Designing a nanobody against an Agromyces addiction module component

A histidine, set in a helix, supplies the only aromatic ring at the site considered here on an addiction module component from Agromyces. The rest of the site mixes aliphatic and polar residues in helices and loops. The binder is a nanobody.

Target sequence: MGMTEDTAAGRVEIERWWPHLSIEAKHRLLAELDADLDAETVAEIESITGGAAPDRLTPAEQRFVITQIEAVD

Starting nanobody: QWQLVESGGGLVQAGGSLRLSCTASGFTTPILLTGWYRQTAGNEREWVAFISLGGSILYADSVEGRFTISRDNAKNTVYLQMNSLKPEDTAVYYCAATALDRSRYRFTLYWGQGTPVTVSS

Structure prediction before any mutation:
């Protein structure tokens, strides 16, 4: 048994969790892309990934999120 | 009925400046992101800059240091100040907004009609 730290090598790819976030979490994140993620959003990400979550988005992840919003016809 | 109305495009010589404006109206849910995209003939639209409801700002690498996005909440208007313009900045510039589409319960990107910008040498 040992405690396995999910540390520096283990940043979870945003593609694994962004599509599964609730609308409420997406709302909070989209409203402030360049801020620390709130605790409720972090907890949701941890639930999706099984433990790992970032504390804020990198600029590349912010750009990814922008590209994920489908246009109105 | 929602609208995004762009203005400020035109013809300008290289090294010059233009200021684009985008006024939003008629949205029934909050706009979370407002920004600018641009498109040249035969290419996909590329994002240029955005500002979030909370004030976060991000620029494409190709425009950082030359373009500035800002917002006047009282007028529901977002601006793009474009300085040191180059011929490669020639494109149709579209205002874009992200808001919740209540009928589909998903965030959706809404586009304006576009305002052409031509930068000549």
């Amino acid at each position: 048994m040992g405690m396995t730290e999910d540390t520096a090598a283990g940043r979870v790819e945003i593609e694994r969790w962004w599509p599964h976030l609730s609308i409420e979490a997406k709302h909070r994140l989209l409203a402030e892309l360049d801020a620390d993620l709130d605790a409720e959003t972090v907890a949701e990400i941890e639930s999706i990934t099984g433990g790992a979550a970032p504390d804020r988005l990198t600029p590349a992840e912010q750009r990814f999120v922008i590209t994920q919003i489908e246009a109105v016809d | 009925q929602w609208q995004l109305v762009e203005s400020g495009g035109g013809l300008v010589q290289a090294g010059g400046s233009l200021r684009l404006s985008c006024t939003a109206s008629g949205f029934t849910t909050p706009i979370l992101l407002t920004g600018w995209y641009r498109q040249t003939a035969g290419n996909e639209r590329e994002w240029v800059a955005f500002i979030s409801l909370g004030g976060s700002i991000l620029y494409a690498d190709s425009v950082e240091g030359r373009f500035t996005i800002s917002r006047d909440n009282a007028k529901n208007t977002v601006y793009l100040q474009m300085n040191s313009l180059k011929p490669e900045d020639t494109a149709v510039y579209y205002c874009a907004a992200t808001a919740l589409d209540r009928s589909r319960y998903r965030f959706t990107l809404y586009w304006g009609q576009g305002t052409p910008v031509t930068v000549s040498s």

All structures and effects on binding are computed, not measured. Numbering runs sequentially along each chain, without an antibody scheme, and residues belong to the nanobody unless labelled as the target's.

At the start, L32 in CDR1 lies against target H27, L30 and A31. CDR2 hydrogen-bonds to the backbone of target A31 and D34 and rests F50 on target I66. In CDR3, F107 covers target I23, K26, H27 and L30, while L109 pairs its backbone with target E70 and V72.

Candidate 1. One would expect P30E/T98V/T108V to bind more tightly than the starting design, and it becomes the current lead. In CDR3, valines keep the threonines' contacts with target I69 and V72, exchanging hydroxyls for methyls that plausibly suit these nonpolar partners. E30 in CDR1 comes just within reach of target H27. The individual contributions cannot be separated.

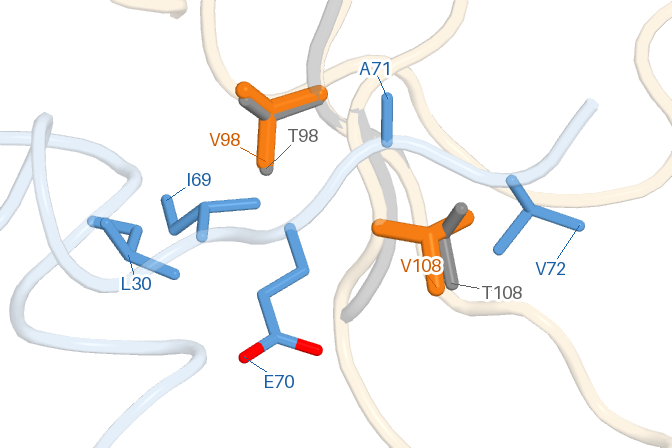
T108V and T98V beside target I69 and V72, with old side chains gray, new ones orange and target residues blue. These views use one predicted model apiece and draw its polar contacts as dashes; the text counts only contacts that most of the models share.

Candidate 2. The binder is altered by S52T/S56G. Its predicted grip is about unchanged, and the current lead stays. In CDR2, T52 keeps the hydrogen bond to the target A31 backbone, but both positions lose theirs to target E32, and G56 only grazes target D34. The lost polar contacts appear dispensable, perhaps because water competes for them.

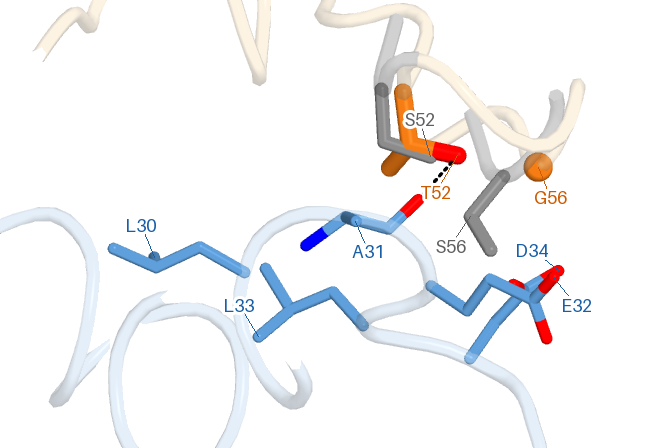
S52T and S56G beside target A31, E32 and D34.

Candidate 3. With S52T/L58I in place, the binder is predicted to bind more loosely, so neither substitution is kept. T52 adds packing against target A31 and L33, and I58 in CDR2 extends from target Q62 to R63 and I66. Elsewhere, hydrogen bonds to target E24 and E32 disappear. Broader packing need not mean a better fit.

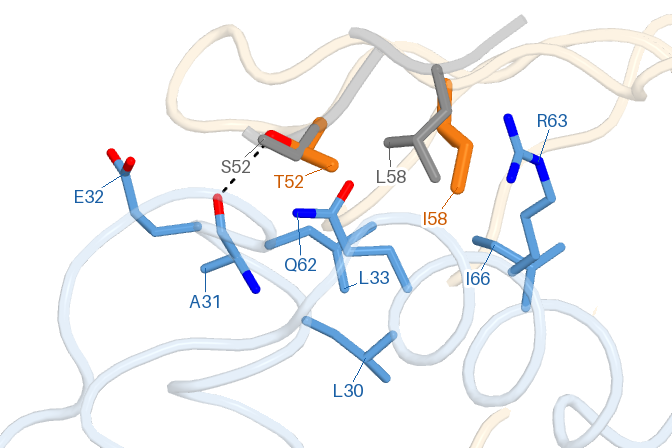
L58I and S52T among target A31, L33, Q62, R63 and I66.

Candidate 4. One would expect F50Y/S56G/L58I to bind far more weakly than the current lead. Y50 still meets target I66 but brings a hydroxyl to a nonpolar contact, while I58 adds target L33 and I66. G56 again loses its hydrogen bonds. Since candidate 2 tolerates that, suspicion falls on positions 50 and 58.

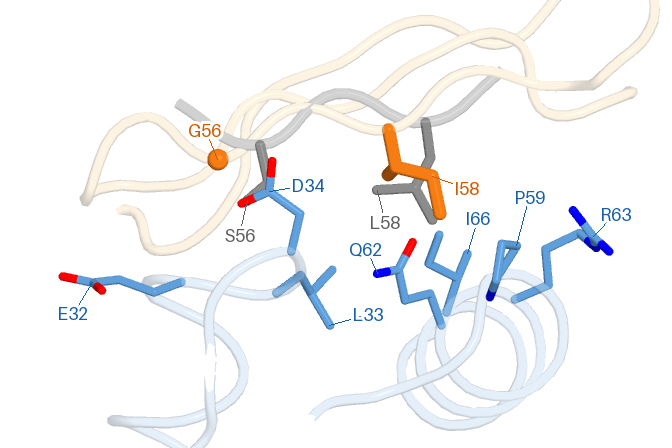
L58I and S56G near target L33, D34, Q62 and I66.

Candidate 5. The binder receives S52T/S103D/V108I, and its modelled grip loosens greatly. T52 retains its bond to target A31, I108 still rests on target V72, and position 103 in CDR3 has no stable contact before or after. Y105 loses its hydrogen bond to target E24, but the contacts do not explain so large a decline.

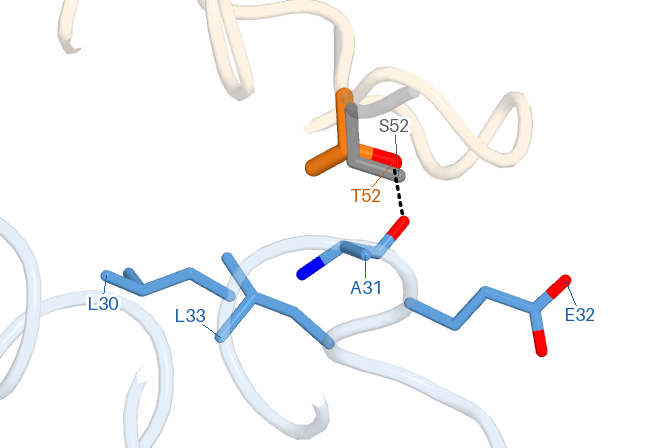
S52T beside target A31, E32 and L33.

Candidate 6. Once S52T/I57E is introduced, predicted binding is tighter, and this becomes the current lead. T52 holds the target A31 backbone without serine's bond to target E32, and S56 loses its bond to target D34. Position 57 in CDR2 has no steady partner with either side chain, so the contacts leave the gain unexplained.

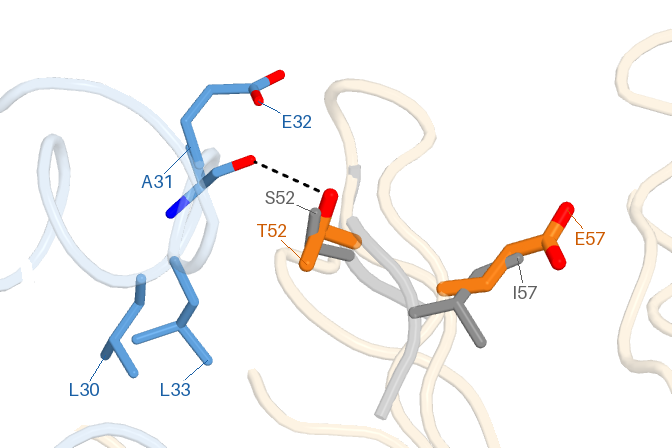
S52T and I57E with target L30, A31, E32 and L33.

Candidate 7. One would expect L32V/R106K/Y110R to bind more weakly than the current lead. In CDR3, K106 gains a salt bridge to target E70, and R110 gains one to target D73. The shorter V32 keeps target L30 but gives up target H27 and A31. Whichever substitution is responsible, the new charge pairs do not cover the cost.

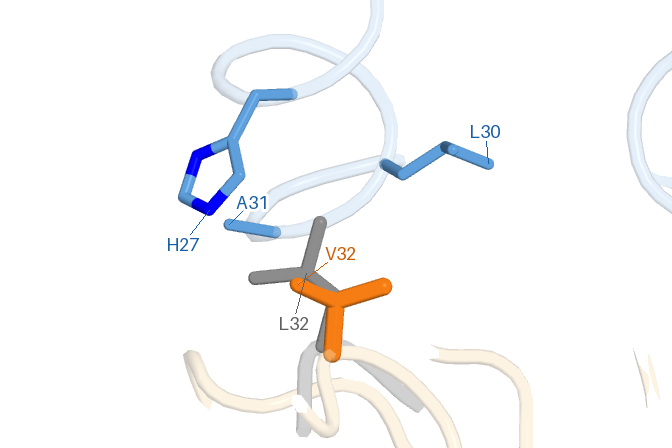
L32V facing target H27, L30 and A31.

Candidate 8. The binder is altered by E30P/T52S/Y105G. Its computed grip stays about the same, and the current lead is retained. P30 lacks the hydrogen bond that E30 now makes to target H27, S52 preserves the bond to target A31, and G105 gives up most of tyrosine's contact with target I23. Unless effects cancel, neither E30 nor Y105 seems essential.

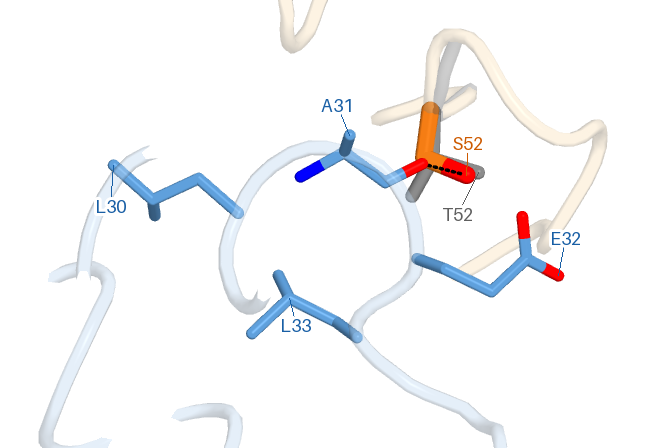
T52S beside target A31 and E32.

Candidate 9. With L32R/L53I in place, the binder is predicted to bind far more loosely. R32 hydrogen-bonds to target H27, but it leaves target A31, and E30 loses its own bond to the histidine. I53 in CDR2 touches target A31 as leucine does. A long, charged side chain may suit this largely nonpolar patch poorly, although L53I could share the blame.

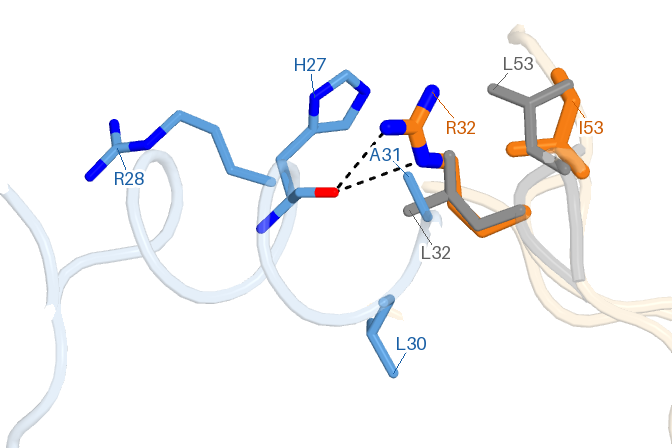
L32R and L53I against target H27, L30 and A31.

Candidate 10. One would expect G55S/Y110R to bind far more weakly than the current lead. Position 55 in CDR2 only brushes target E32 either way, and R110 keeps tyrosine's contact with target V72, this time without a salt bridge. The contacts offer no explanation, though the loop may need glycine's flexibility, or the target valine may favor an aromatic neighbor.

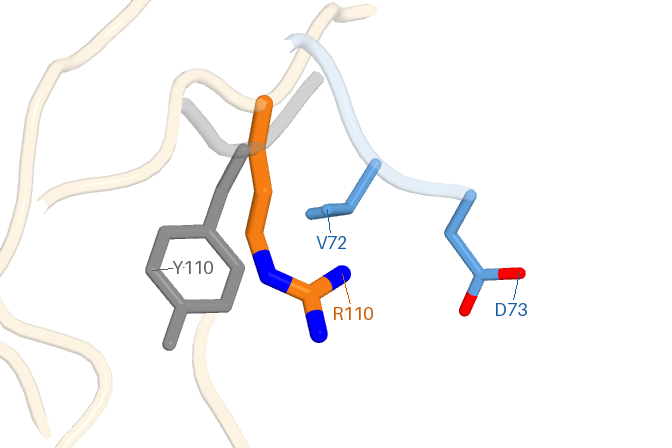
Y110R beside target V72 and D73.

Candidate 11. The binder receives L58I/V98L/L109D, and its predicted grip loosens sharply. I58 and L98 keep their partners, target L33 and I69. D109, however, loses leucine's packing on target A71 and the backbone bonds to target E70 and V72. The nanobody shifts, and V108 and Y110 leave target V72. Aspartate is plausibly unwelcome beside this acidic tail.

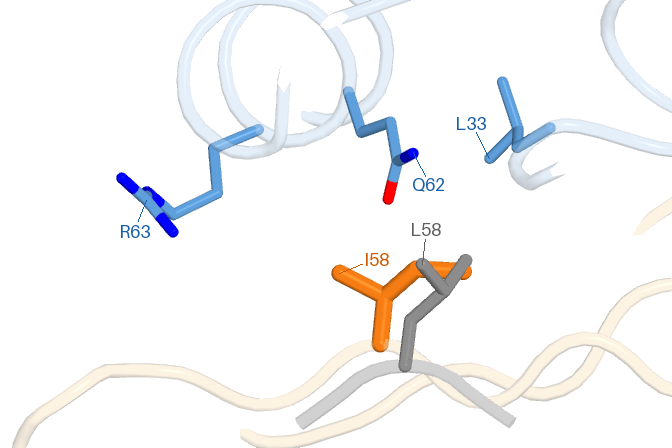
L58I near target L33, Q62 and R63.

Candidate 12. Once F50G/G54F/Y105S is introduced, modelled binding is far looser. F54 in CDR2 keeps its backbone bond and adds packing on target A31 and E32, but G50 loses target I66 and S105 scarcely reaches target I23. Because candidate 8 tolerates losing the Y105 ring, the missing F50 ring or the added bulk at 54 is the likelier cause.

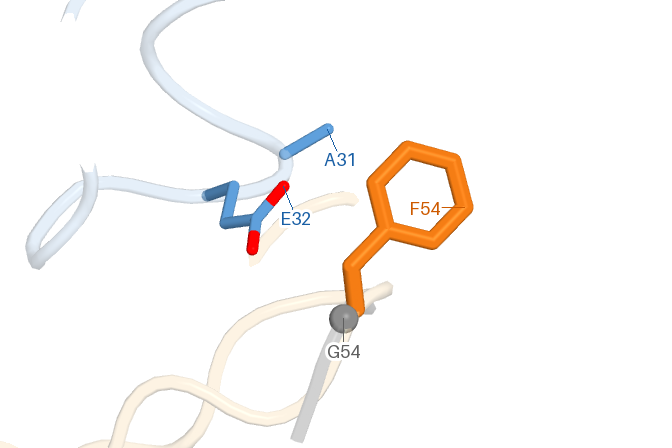
G54F beside target A31 and E32.

Candidate 13. One would expect L53Y/L58T/Y105F to bind far more weakly than the current lead. Y53 and F105 retain only glancing contact with target A31 and I23, respectively, and T58 moves from target L33 to Q62. L32 also loses target L30. Nonpolar packing thins in several places, which may together account for the decline.

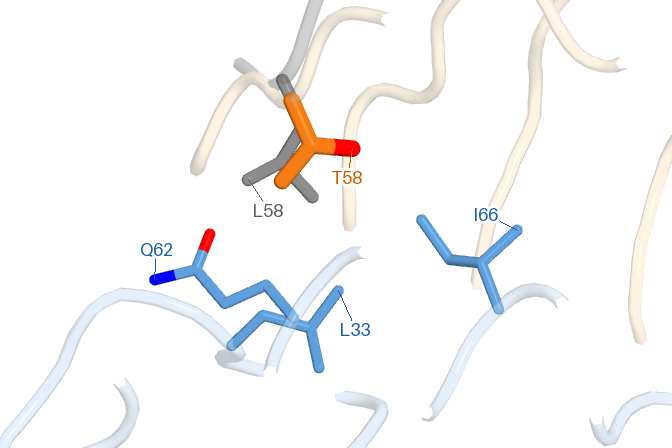
L58T among target L33, Q62 and I66.

Candidate 14. The binder is altered by F50I/T52R/R106W, and its predicted grip is greatly loosened. In the current lead, F50 rests on target I66, T52 bonds to target A31, and R106 skims target I23 and E70. The variant cannot be placed reliably, so its contacts are unknown. Arginine may be too large for a position so near the target backbone.

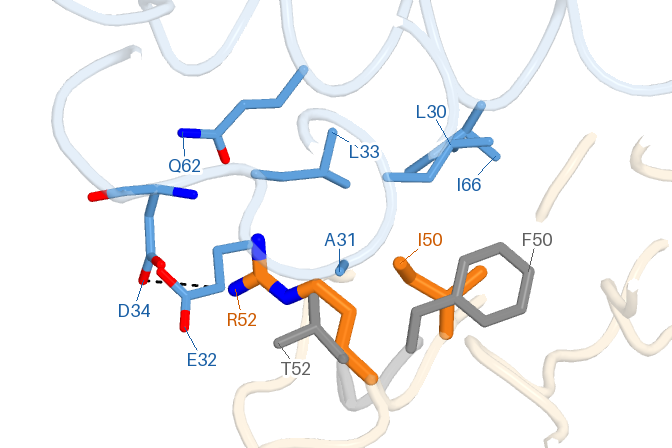
T52R and F50I with target A31, L33 and I66.

Candidate 15. With F50L/R106N in place, the binder is expected to bind more loosely. L50 still meets target I66, while position 106 remains marginal, trading a light touch on target E70 for one on target K26. Leucine may fill the space less well than phenylalanine, or the positive charge near target E70 may be missed.

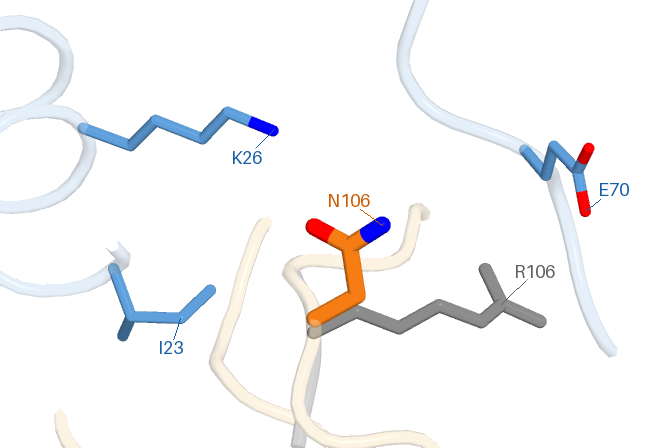
R106N near target I23, K26 and E70.

Candidate 16. One would expect L32S/F50M/Y105L to bind far more weakly than the current lead. S32 hydrogen-bonds to target H27 but surrenders leucine's packing on target H27, L30 and A31. M50 and L105 keep their partners, yet L109 loses its backbone pairing with the target's tail. Either loss could contribute.

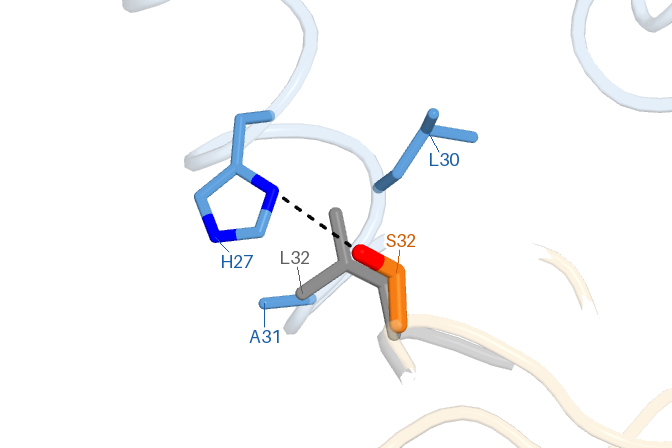
L32S facing target H27, L30 and A31.

Candidate 17. The binder receives L33I/L53V/F107N, and its computed grip loosens greatly. I33 in CDR1 moves from target L33 to L30, and V53 stays on target A31. Where F107 spans target I23, K26, H27 and L30, the small, polar N107 reaches only the last. Losing that broad aromatic cover is the likeliest cause, though it is not tested alone.

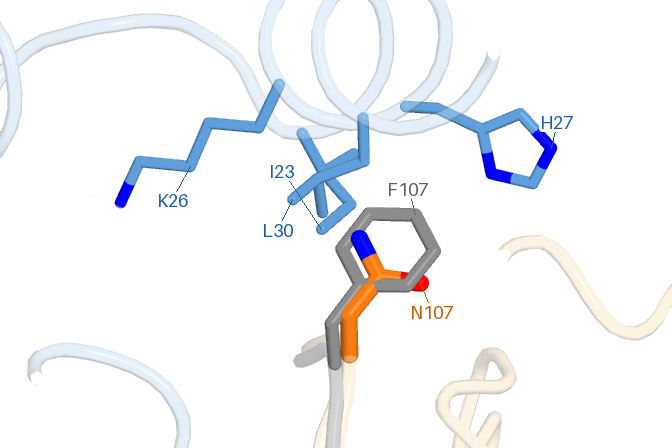
F107N against target I23, K26, H27 and L30.

Candidate 18. Once L32V/S56G is introduced, the binder is predicted to bind more tightly, and this becomes the current lead. V32 here keeps leucine's contacts with target H27, L30 and A31, while G56 removes a serine that by now only grazes target E32 and D34. No new contact explains the gain. Both substitutions also occur in less successful candidates, so their value seems to depend on context.

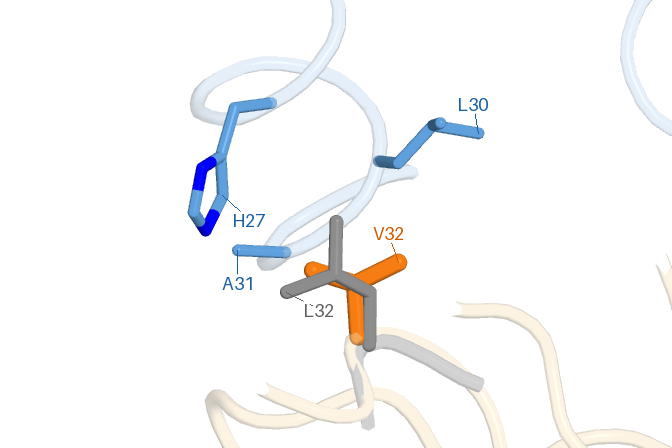
L32V beside target H27, L30 and A31.

Candidate 19. One would expect T52I/L53K/V98P to bind far more weakly than the current lead. No dependable arrangement of the complex emerges, so only the old contacts can guide interpretation. T52I removes a hydroxyl that bonds to target A31, L53K puts a charge where leucine covers that alanine, and V98P may distort the backbone beside target I69.

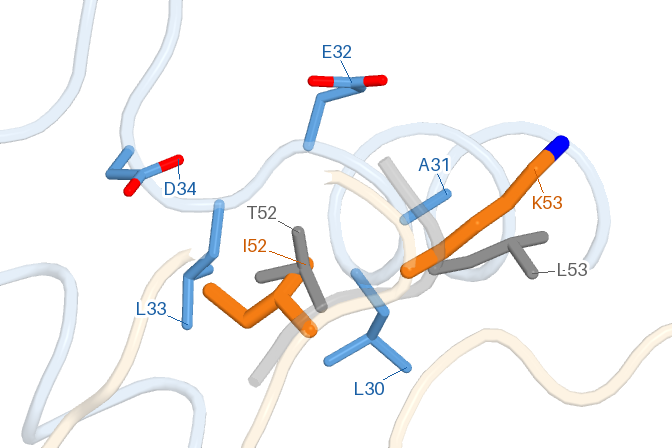
T52I and L53K with target A31, E32 and L33.

The best design is candidate 18, which carries P30E/L32V/S52T/S56G/I57E/T98V/T108V. It is predicted to bind far more tightly than the starting nanobody, through a confidently modelled interface.

Final sequence: QWQLVESGGGLVQAGGSLRLSCTASGFTTEIVLTGWYRQTAGNEREWVAFITLGGGELYADSVEGRFTISRDNAKNTVYLQMNSLKPEDTAVYYCAAVALDRSRYRFVLYWGQGTPVTVSS

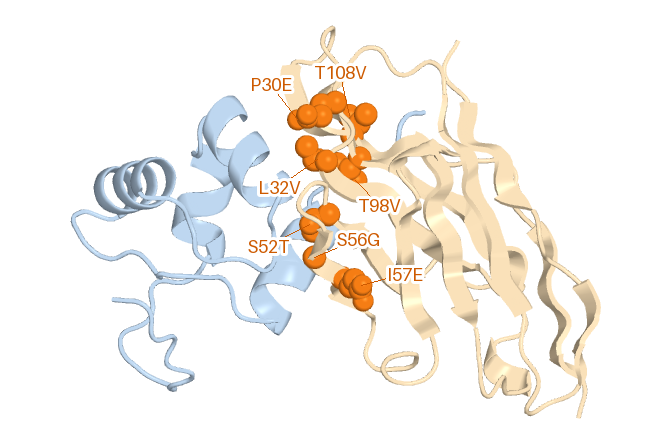
The final complex, with the target pale blue, the binder pale orange and side chains that differ from the start as orange spheres.

For this target, the predictions favor nonpolar packing combined with hydrogen bonds to its backbone. The helix around target H27 is best served by aromatic F107 and an aliphatic residue at 32, valine or leucine. Target A31 takes a small hydroxyl side chain at 52, leucine at 53, and backbone bonds from L53 and G54. F50 and framework W47 cover target I66, L58 meets target L33 and Q62, and framework D61 pairs with target R63. Along the target's tail, the favored arrangement has valines at 98 and 108, backbone pairing through L109, and aromatic Y110 and W111. Positions 56 and 105 can tolerate glycine.

The predictions disfavor polar or charged residues at 32, 107 and 109, larger side chains at 52, and every tested replacement of F50, L53, L58, R106 or Y110. Since substitutions always come in groups, these preferences are inferences, but together they favor preserving close packing and backbone pairing over adding salt bridges or side-chain hydrogen bonds.